The target, an enoyl-CoA hydratase/isomerase family protein from Actinomycetes (possibly a single domain of it): MSTQADTSPRFSVTRTTPALWRVTFDNPPINLVDPLMVVELHQLLTEIEQDHHVAVIVFESANPDFFLNHVDVAADPSPLTALPTAPSPFHHWTNLLIRISKLPAVTISAIRGRARAAGSELALATDIRFASRERAILGQFEVGFAAIPGGGPSSRLPTIVGRGRALEILLGSRPVE

The starting minibinder, 63 residues long: MKTLKDVLSEAVVKYAEENTDEDDIELVINEDGGIDIIYKSEDRFDLEAFVKVLLEAQEEYNQ

Folding the sequences together gives this model.
Amino acid sequence: MSTQADTSPRFSVTRTTPALWRVTFDNPPINLVDPLMVVELHQLLTEIEQDHHVAVIVFESANPDFFLNHVDVAADPSPLTALPTAPSPFHHWTNLLIRISKLPAVTISAIRGRARAAGSELALATDIRFASRERAILGQFEVGFAAIPGGGPSSRLPTIVGRGRALEILLGSRPVE
Amino acid sequence: MKTLKDVLSEAVVKYAEENTDEDDIELVINEDGGIDIIYKSEDRFDLEAFVKVLLEAQEEYNQ
Repeated sequence: MSTQADTSPRFSVTRTTPALWRVTFDNPPINLVDPLMVVELHQLLTEIEQDHHVAVIVFESANPDFFLNHVDVAADPSPLTALPTAPSPFHHWTNLLIRISKLPAVTISAIRGRARAAGSELALATDIRFASRERAILGQFEVGFAAIPGGGPSSRLPTIVGRGRALEILLGSRPVE
Repeated sequence: MKTLKDVLSEAVVKYAEENTDEDDIELVINEDGGIDIIYKSEDRFDLEAFVKVLLEAQEEYNQ
């Protein structure tokens, strides 16, 4: 057994203003999602949910080649015991994505480099994916991202489908009373 | 009544629509309602300008 587990924070949080928090992933060498990161993210989400000023949260990466990678299957799972008992190890990750999707602030994934597997799932859980075509490499996320490298009919915007339809999708359908 | 998140989401759509016709960005609204904003080149990737638009909308909402 290793004599000491690495407990370095898996991301940093910069509160640029009371309304804007930036979460910068930094888990060298390739930003794998390990159990400690999952626990730290759950703790962060609790802090966000209790804050009355945060309006915009940006998830980004200190690594120019990786936004966020797949789960580190070799990592020690013991940090997960700090979370409530769950039906399976996967529950903590799935619950985290659900919590992100329900945050009261607008969430942005600012993507440079690769977002793979679990990393692409987190990006899809945020409201906005903000990326450059030259830098972002989005594995299975490419289907959900709907952008097609190389152009063609699938690269056309659906004309935003009209502003009203886009708002109904984002805000839910609400009949006028 | 609009929430802050509703107002910020509207600002995102407006920002993207204003920039779509300039060949600078691509906007995709996904079936689940998420928004993809893709700059065509890294030289045009300006997260700070984008976030500033959102923060200005938030400030107006709170006035």

The site centres on a target strand running from I128 to S132. The binder's second strand pairs with it through backbone hydrogen bonds from I35, I37 and Y39. The binder's second helix covers a hydrophobic surface that includes target L20, V56 and F130, while its first helix reaches target V106 and D127. Around the rim, target arginines R22, R112, R129 and R133 meet acidic binder side chains. All structures and binding outcomes here are computational estimates, and none has been measured.

If the binder undergoes S41K, its complex with the target is predicted to form about as readily. This position, in the loop after the second strand, only grazes target E134 as either serine or lysine. The pose moves, but no steady salt bridge appears, and the starting design remains the baseline.

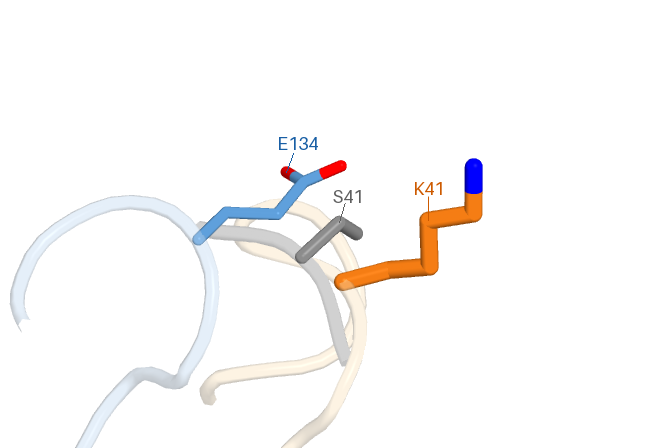
S41K with the old binder laid onto the new pose, showing the old side chain in gray, the new one in orange and target E134 in blue. Throughout, dashed lines are the polar contacts of just the one model drawn; only those that persist from model to model count as bonds in the text.

Here V12L, in the first helix, raises predicted binding. Valine hardly reaches target I128, whereas leucine, one carbon longer, rests against it. The binder resettles, and its L47 and F50 give up some hydrophobic contacts, but the added reach seems to outweigh that cost. This mutant becomes the baseline.

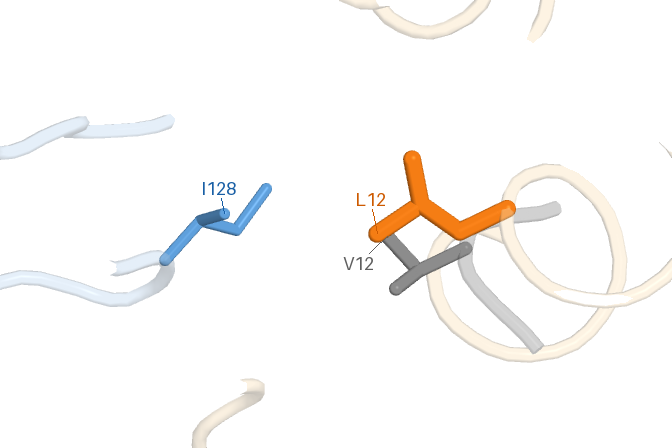
V12L beside target I128, with the old binder overlaid on the new pose.

If K40M and E48K are made together, modelled binding is poorer. Binder M40 gains contact with target F130 and backbone bonds to A131 and R133, but the strand pairing slips, with binder I38 replacing I35 and I37 opposite target R129. In the second helix, K48 forfeits the salt bridge to target R22. Either the altered register or the charge reversal could be responsible, and neither substitution is kept.

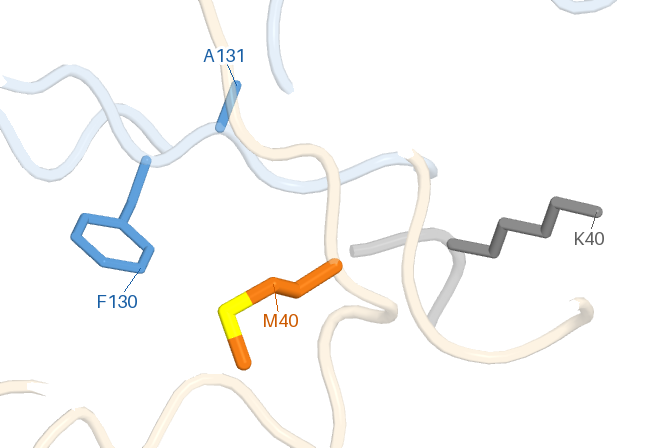
K40M near target F130 and A131, with the binders superimposed.

Against the target, E26F with V51M makes for a far worse binder in the prediction. On the first strand, phenylalanine gives up the salt bridge to target R133 and finds no steady partner. Binder M51 actually touches more than valine did, adding target R22 and V58 to L20. The lost charge pair is a plausible cause, though the pose also moves and the two effects cannot be separated.

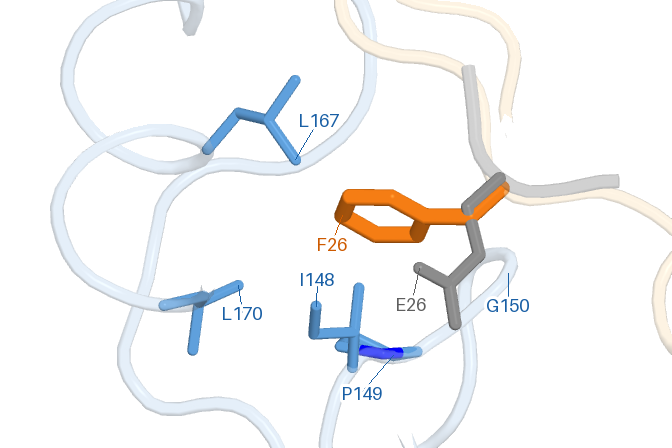
E26F in overlay, with target I148, P149, G150, L167 and L170.

The computed effect of V28I with V51L is that binding gets stronger. Binder position 28, on the first strand, has no lasting target contact before or after. In the second helix, L51 holds on to target L20 and extends to V58; elsewhere, binder I35 gains target I128 and binder L55 leaves target V56. Better filling of the hydrophobic patch is the natural reading, although I28 might help from within the binder. Both substitutions enter the baseline.

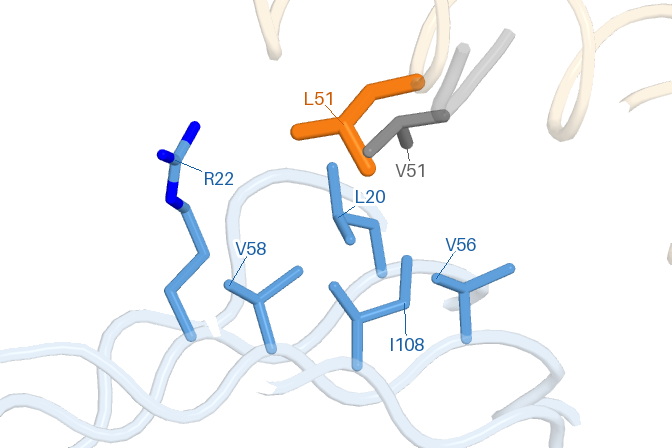
V51L among target L20, R22, V56, V58 and I108.

D32L with G34N appears detrimental to predicted binding. Binder loop position 32 stays off the target, and N34, at the start of the second strand, merely brushes target T126, D127 and R129. The contacts do not explain the decline; perhaps the backbone here prefers glycine.

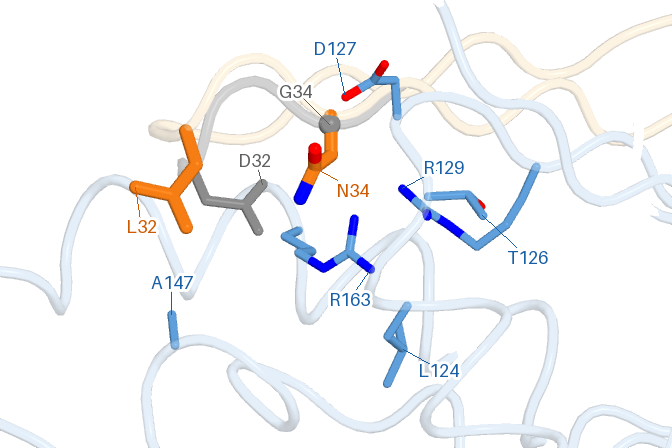
G34N and D32L in overlay, with target L124, T126, D127, R129, A147 and R163.

If the binder takes on I37M and E42N, the complex is expected to form far less readily. M37 retains a backbone hydrogen bond to target R129 but loses A131 and F130. In the loop, N42 abandons target R112, S132, E134 and R135 for a glancing contact with R133. The binder shifts and its I35 also lets go of target D127, so disrupted strand pairing may be the problem, whichever substitution sets it off.

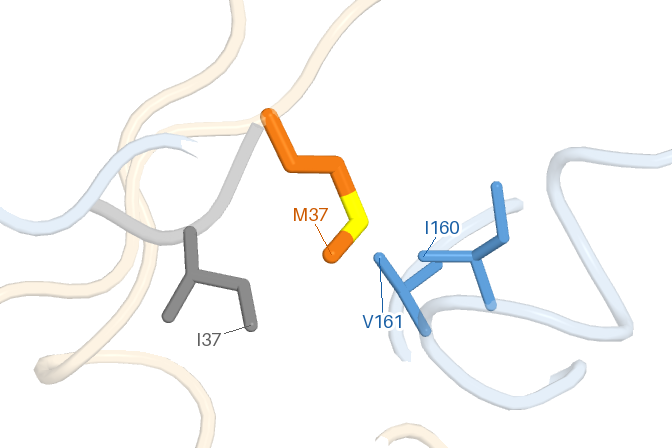
I37M with target I160 and V161, the old binder laid onto the new pose.

Here F45E sharply lowers computed binding. The phenylalanine, in the loop before the second helix, lies against target R112, F130, A131 and S132, and glutamate keeps none of those contacts. Binder E42 also loses its salt bridge, and binder R44 comes close to the like charge of target R22. The ring probably anchors this loop on a surface that a carboxylate cannot cover, even with an arginine nearby.

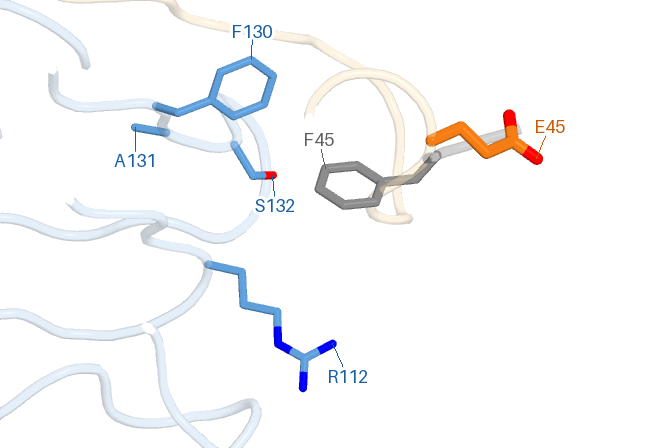
F45E beside target R112, F130, A131 and S132.

If I37S is made, binding is predicted to be poorer. Serine hydrogen-bonds to target R129, but the backbone pairing at this position and the contact with target F130 disappear. As the pose changes, binder K5 leaves target L103, A105 and V106. A substantial hydrophobic side chain seems to help hold the strand where its backbone can pair.

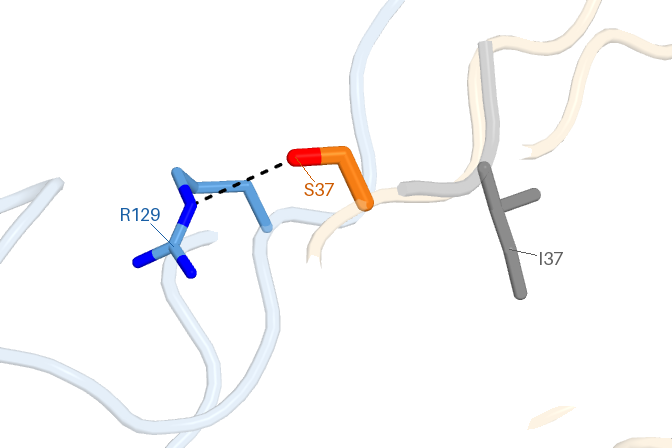
I37S and target R129, with the binders superimposed.

Against the target, K40S with L51P makes for a much worse modelled binder. S40 gains a hydrogen bond to target R133, and P51 trades target V58 for T17 while retaining L20. In the shifted pose, binder L8 and L12 lose their hydrophobic contacts. Proline lacks the amide hydrogen a helix needs, which makes it the likelier culprit, though it is not tested alone.

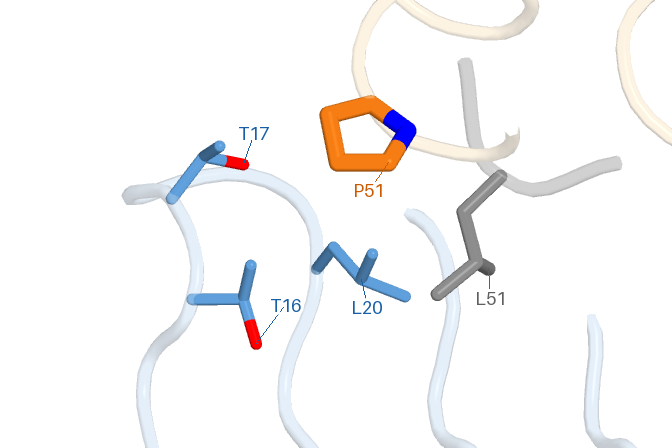
L51P in overlay near target T16, T17 and L20.

The expected effect of E26R with I38V is that binding gets much weaker. Binder V38 still leans on target R133, as isoleucine did, but R26 replaces a salt bridge to that residue with a faint contact between like charges. The pose moves too. Charge reversal is the more obvious explanation, although the smaller valine may contribute.

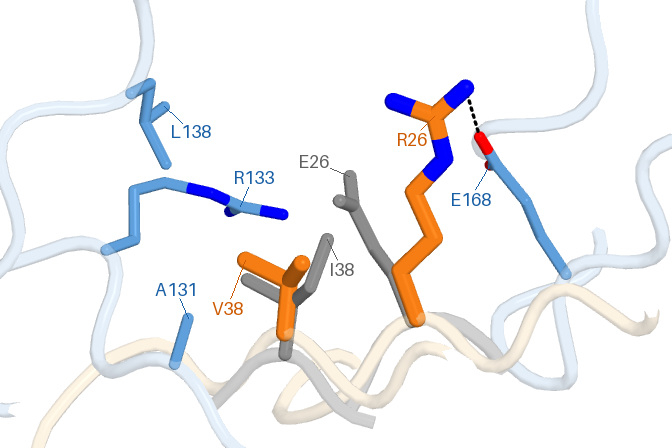
E26R and I38V in overlay, with target A131, R133, L138 and E168.

K40P appears inconsequential for predicted binding. Like lysine, proline only skims target R133 and E134, and binder E42 loses its hydrogen bond to target S132 at no evident cost. This loop position seems to tolerate a constrained backbone, but the baseline stays as it is.

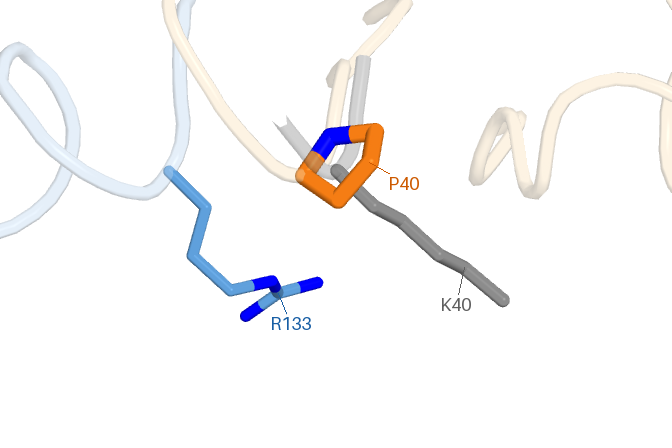
K40P beside target R133.

With E26Q and F45V, the complex is predicted to form less readily. Binder Q26 reduces the salt bridge with target R133 to a hydrogen bond, and V45 reaches only target F130, losing R112, A131 and S132. Binder Y39 picks up the latter two, apparently without compensating. Each substitution thins out an existing interaction, so either could account for the decline.

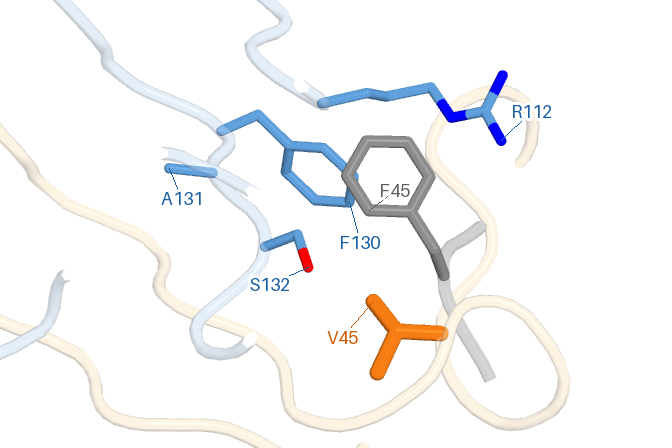
F45V with target R112, F130, A131 and S132.

Here L12M lowers modelled binding. In the current baseline, binder L12 touches target I128 and F130, and methionine does the same; the only contact lost is between binder F45 and target S132. That explains little, though the branched, less flexible leucine may simply fit better.

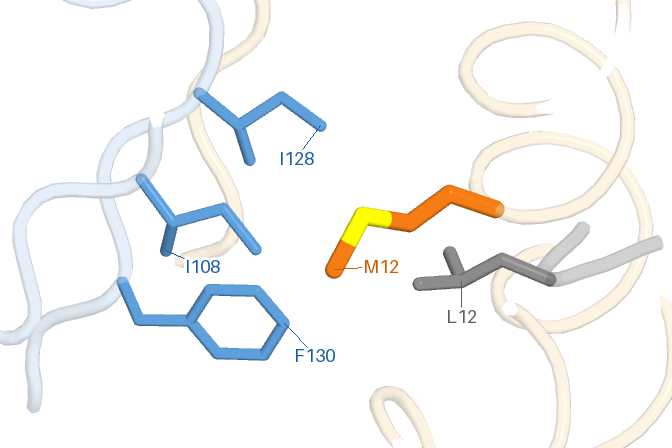
L12M among target I108, I128 and F130.

If G34Y and E42K are made, binding is expected to be far poorer. Binder Y34 gains contact with target D127. K42 touches target E134 but loses the salt bridge to R112 and the hydrogen bonds, and it brings a positive charge close to target R135. Repulsion is one plausible cause, and a bulky ring in place of glycine is another.

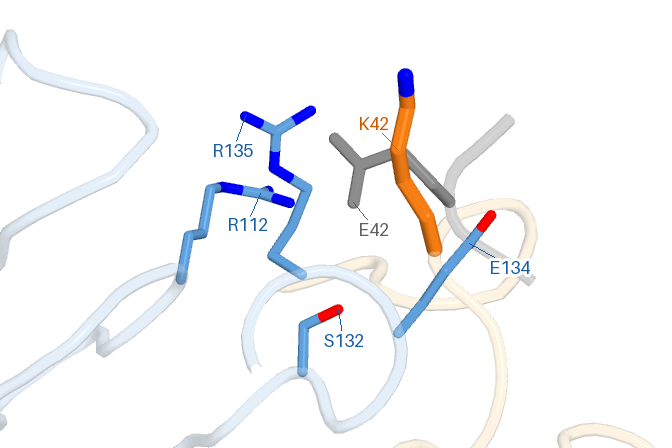
E42K near target R112, S132, E134 and R135.

Against the target, E42A makes for an essentially unchanged binder in the prediction. Alanine keeps the backbone hydrogen bond to target E134 while shedding the contacts with R112, S132 and R135. The glutamate's salt bridge therefore looks dispensable. This suggests that the mutants carrying E42N and E42K suffer from what they introduce, or from their accompanying substitutions. The baseline keeps E42.

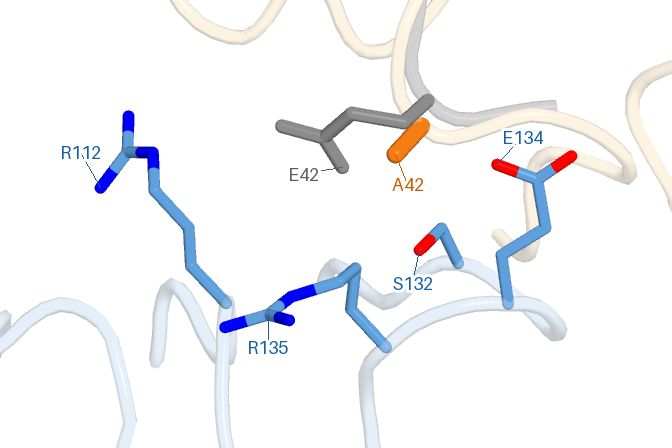
E42A with target R112, S132, E134 and R135.

The predicted effect of S9I with I37F is that binding gets stronger. Binder F37 preserves the backbone pairing with target R129 and A131, and its ring spans I128 as well as F130. I9, in the first helix, lies only lightly against target V106, D127 and I128. As the pose adjusts, binder K5 and Y39 gain contacts while L12, I35 and E42 lose some. Fuller hydrophobic coverage by the ring is an attractive explanation, but I9 may share the credit. Both substitutions join the baseline.

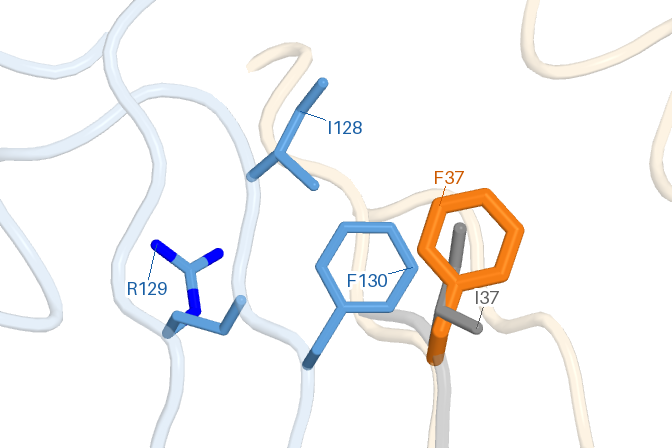
I37F in overlay against target I128, R129 and F130.

K5E with F37D appears severely detrimental to computed binding. Binder K5 forms a salt bridge with target D127 and hydrogen bonds to the backbone of L103 and A105, whereas glutamate holds on to nothing. Binder D37 finds a salt bridge with target R129 but abandons I128 and F130, and the strand slips out of register. Both acids seem ill suited, one facing an aspartate and backbone carbonyls, the other a hydrophobic surface.

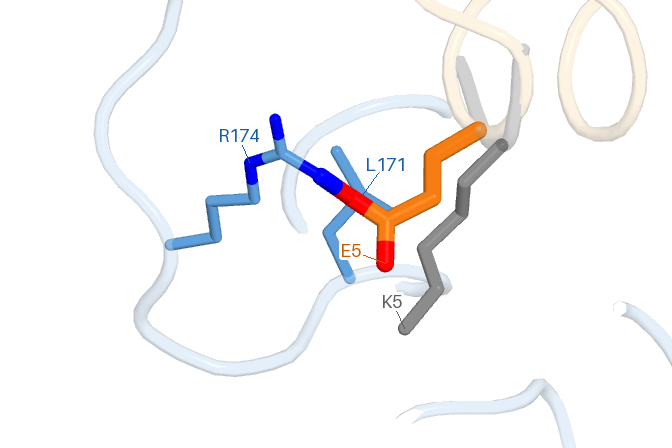
K5E with target L171 and R174, the old binder laid onto the new pose.

If the binder undergoes E26Y and E31V, the modelled complex forms less readily. Y26 scarcely touches target R133, so that salt bridge is gone, while binder loop residue V31 gains contact with target R156 in a shifted pose. This again fits a preference for glutamate at position 26, although no mutant changes that position alone.

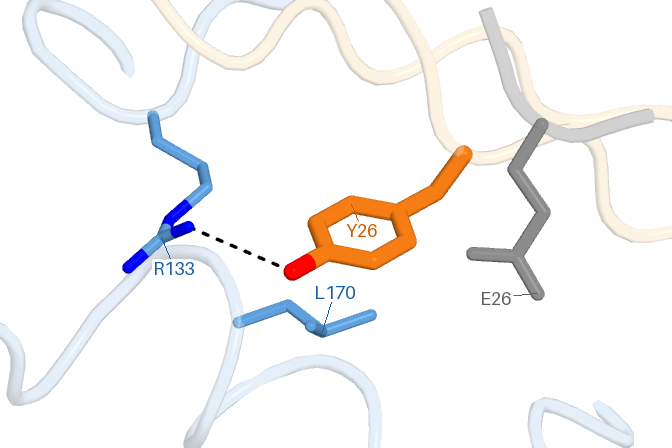
E26Y near target R133 and L170.

The best design carries S9I, V12L, V28I, I37F and V51L. It is predicted to bind far better than the start, and its interface is modelled with confidence.

Its sequence is: MKTLKDVLIEALVKYAEENTDEDDIELIINEDGGIDFIYKSEDRFDLEAFLKVLLEAQEEYNQ

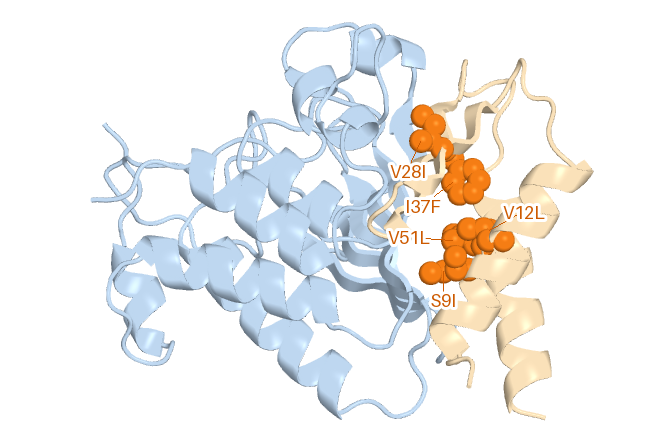
The whole final complex, with the target in pale blue, the binder in pale orange and the side chains that differ from the start as orange spheres.

The predictions favor a binder whose residues 35, 37 and 39 pair in register with the target backbone from D127 to R133, supported by hydrophobic side chains around target I128 and F130. On the binder, single substitutions support leucine at 12, phenylalanine over glutamate at 45 and a hydrophobic residue over serine at 37. Paired substitutions point, less directly, to phenylalanine at 37 and to leucine at 51, facing target V58. Shape seems to count as well as hydrophobicity, since every mutant with methionine at 12, 37 or 51 fares worse.

At the rim, the predictions lean toward binder lysine at 5 for target D127, glutamate at 26 for target R133 and glutamate at 48 for target R22, all on the evidence of paired substitutions. Binder loop positions 40 to 42 are more forgiving, accepting proline, lysine and alanine respectively. The changes to avoid, as modelled, are small polar or acidic residues at the hydrophobic anchors and, more tentatively, reversed rim charges, proline in the second helix and replacement of binder G34.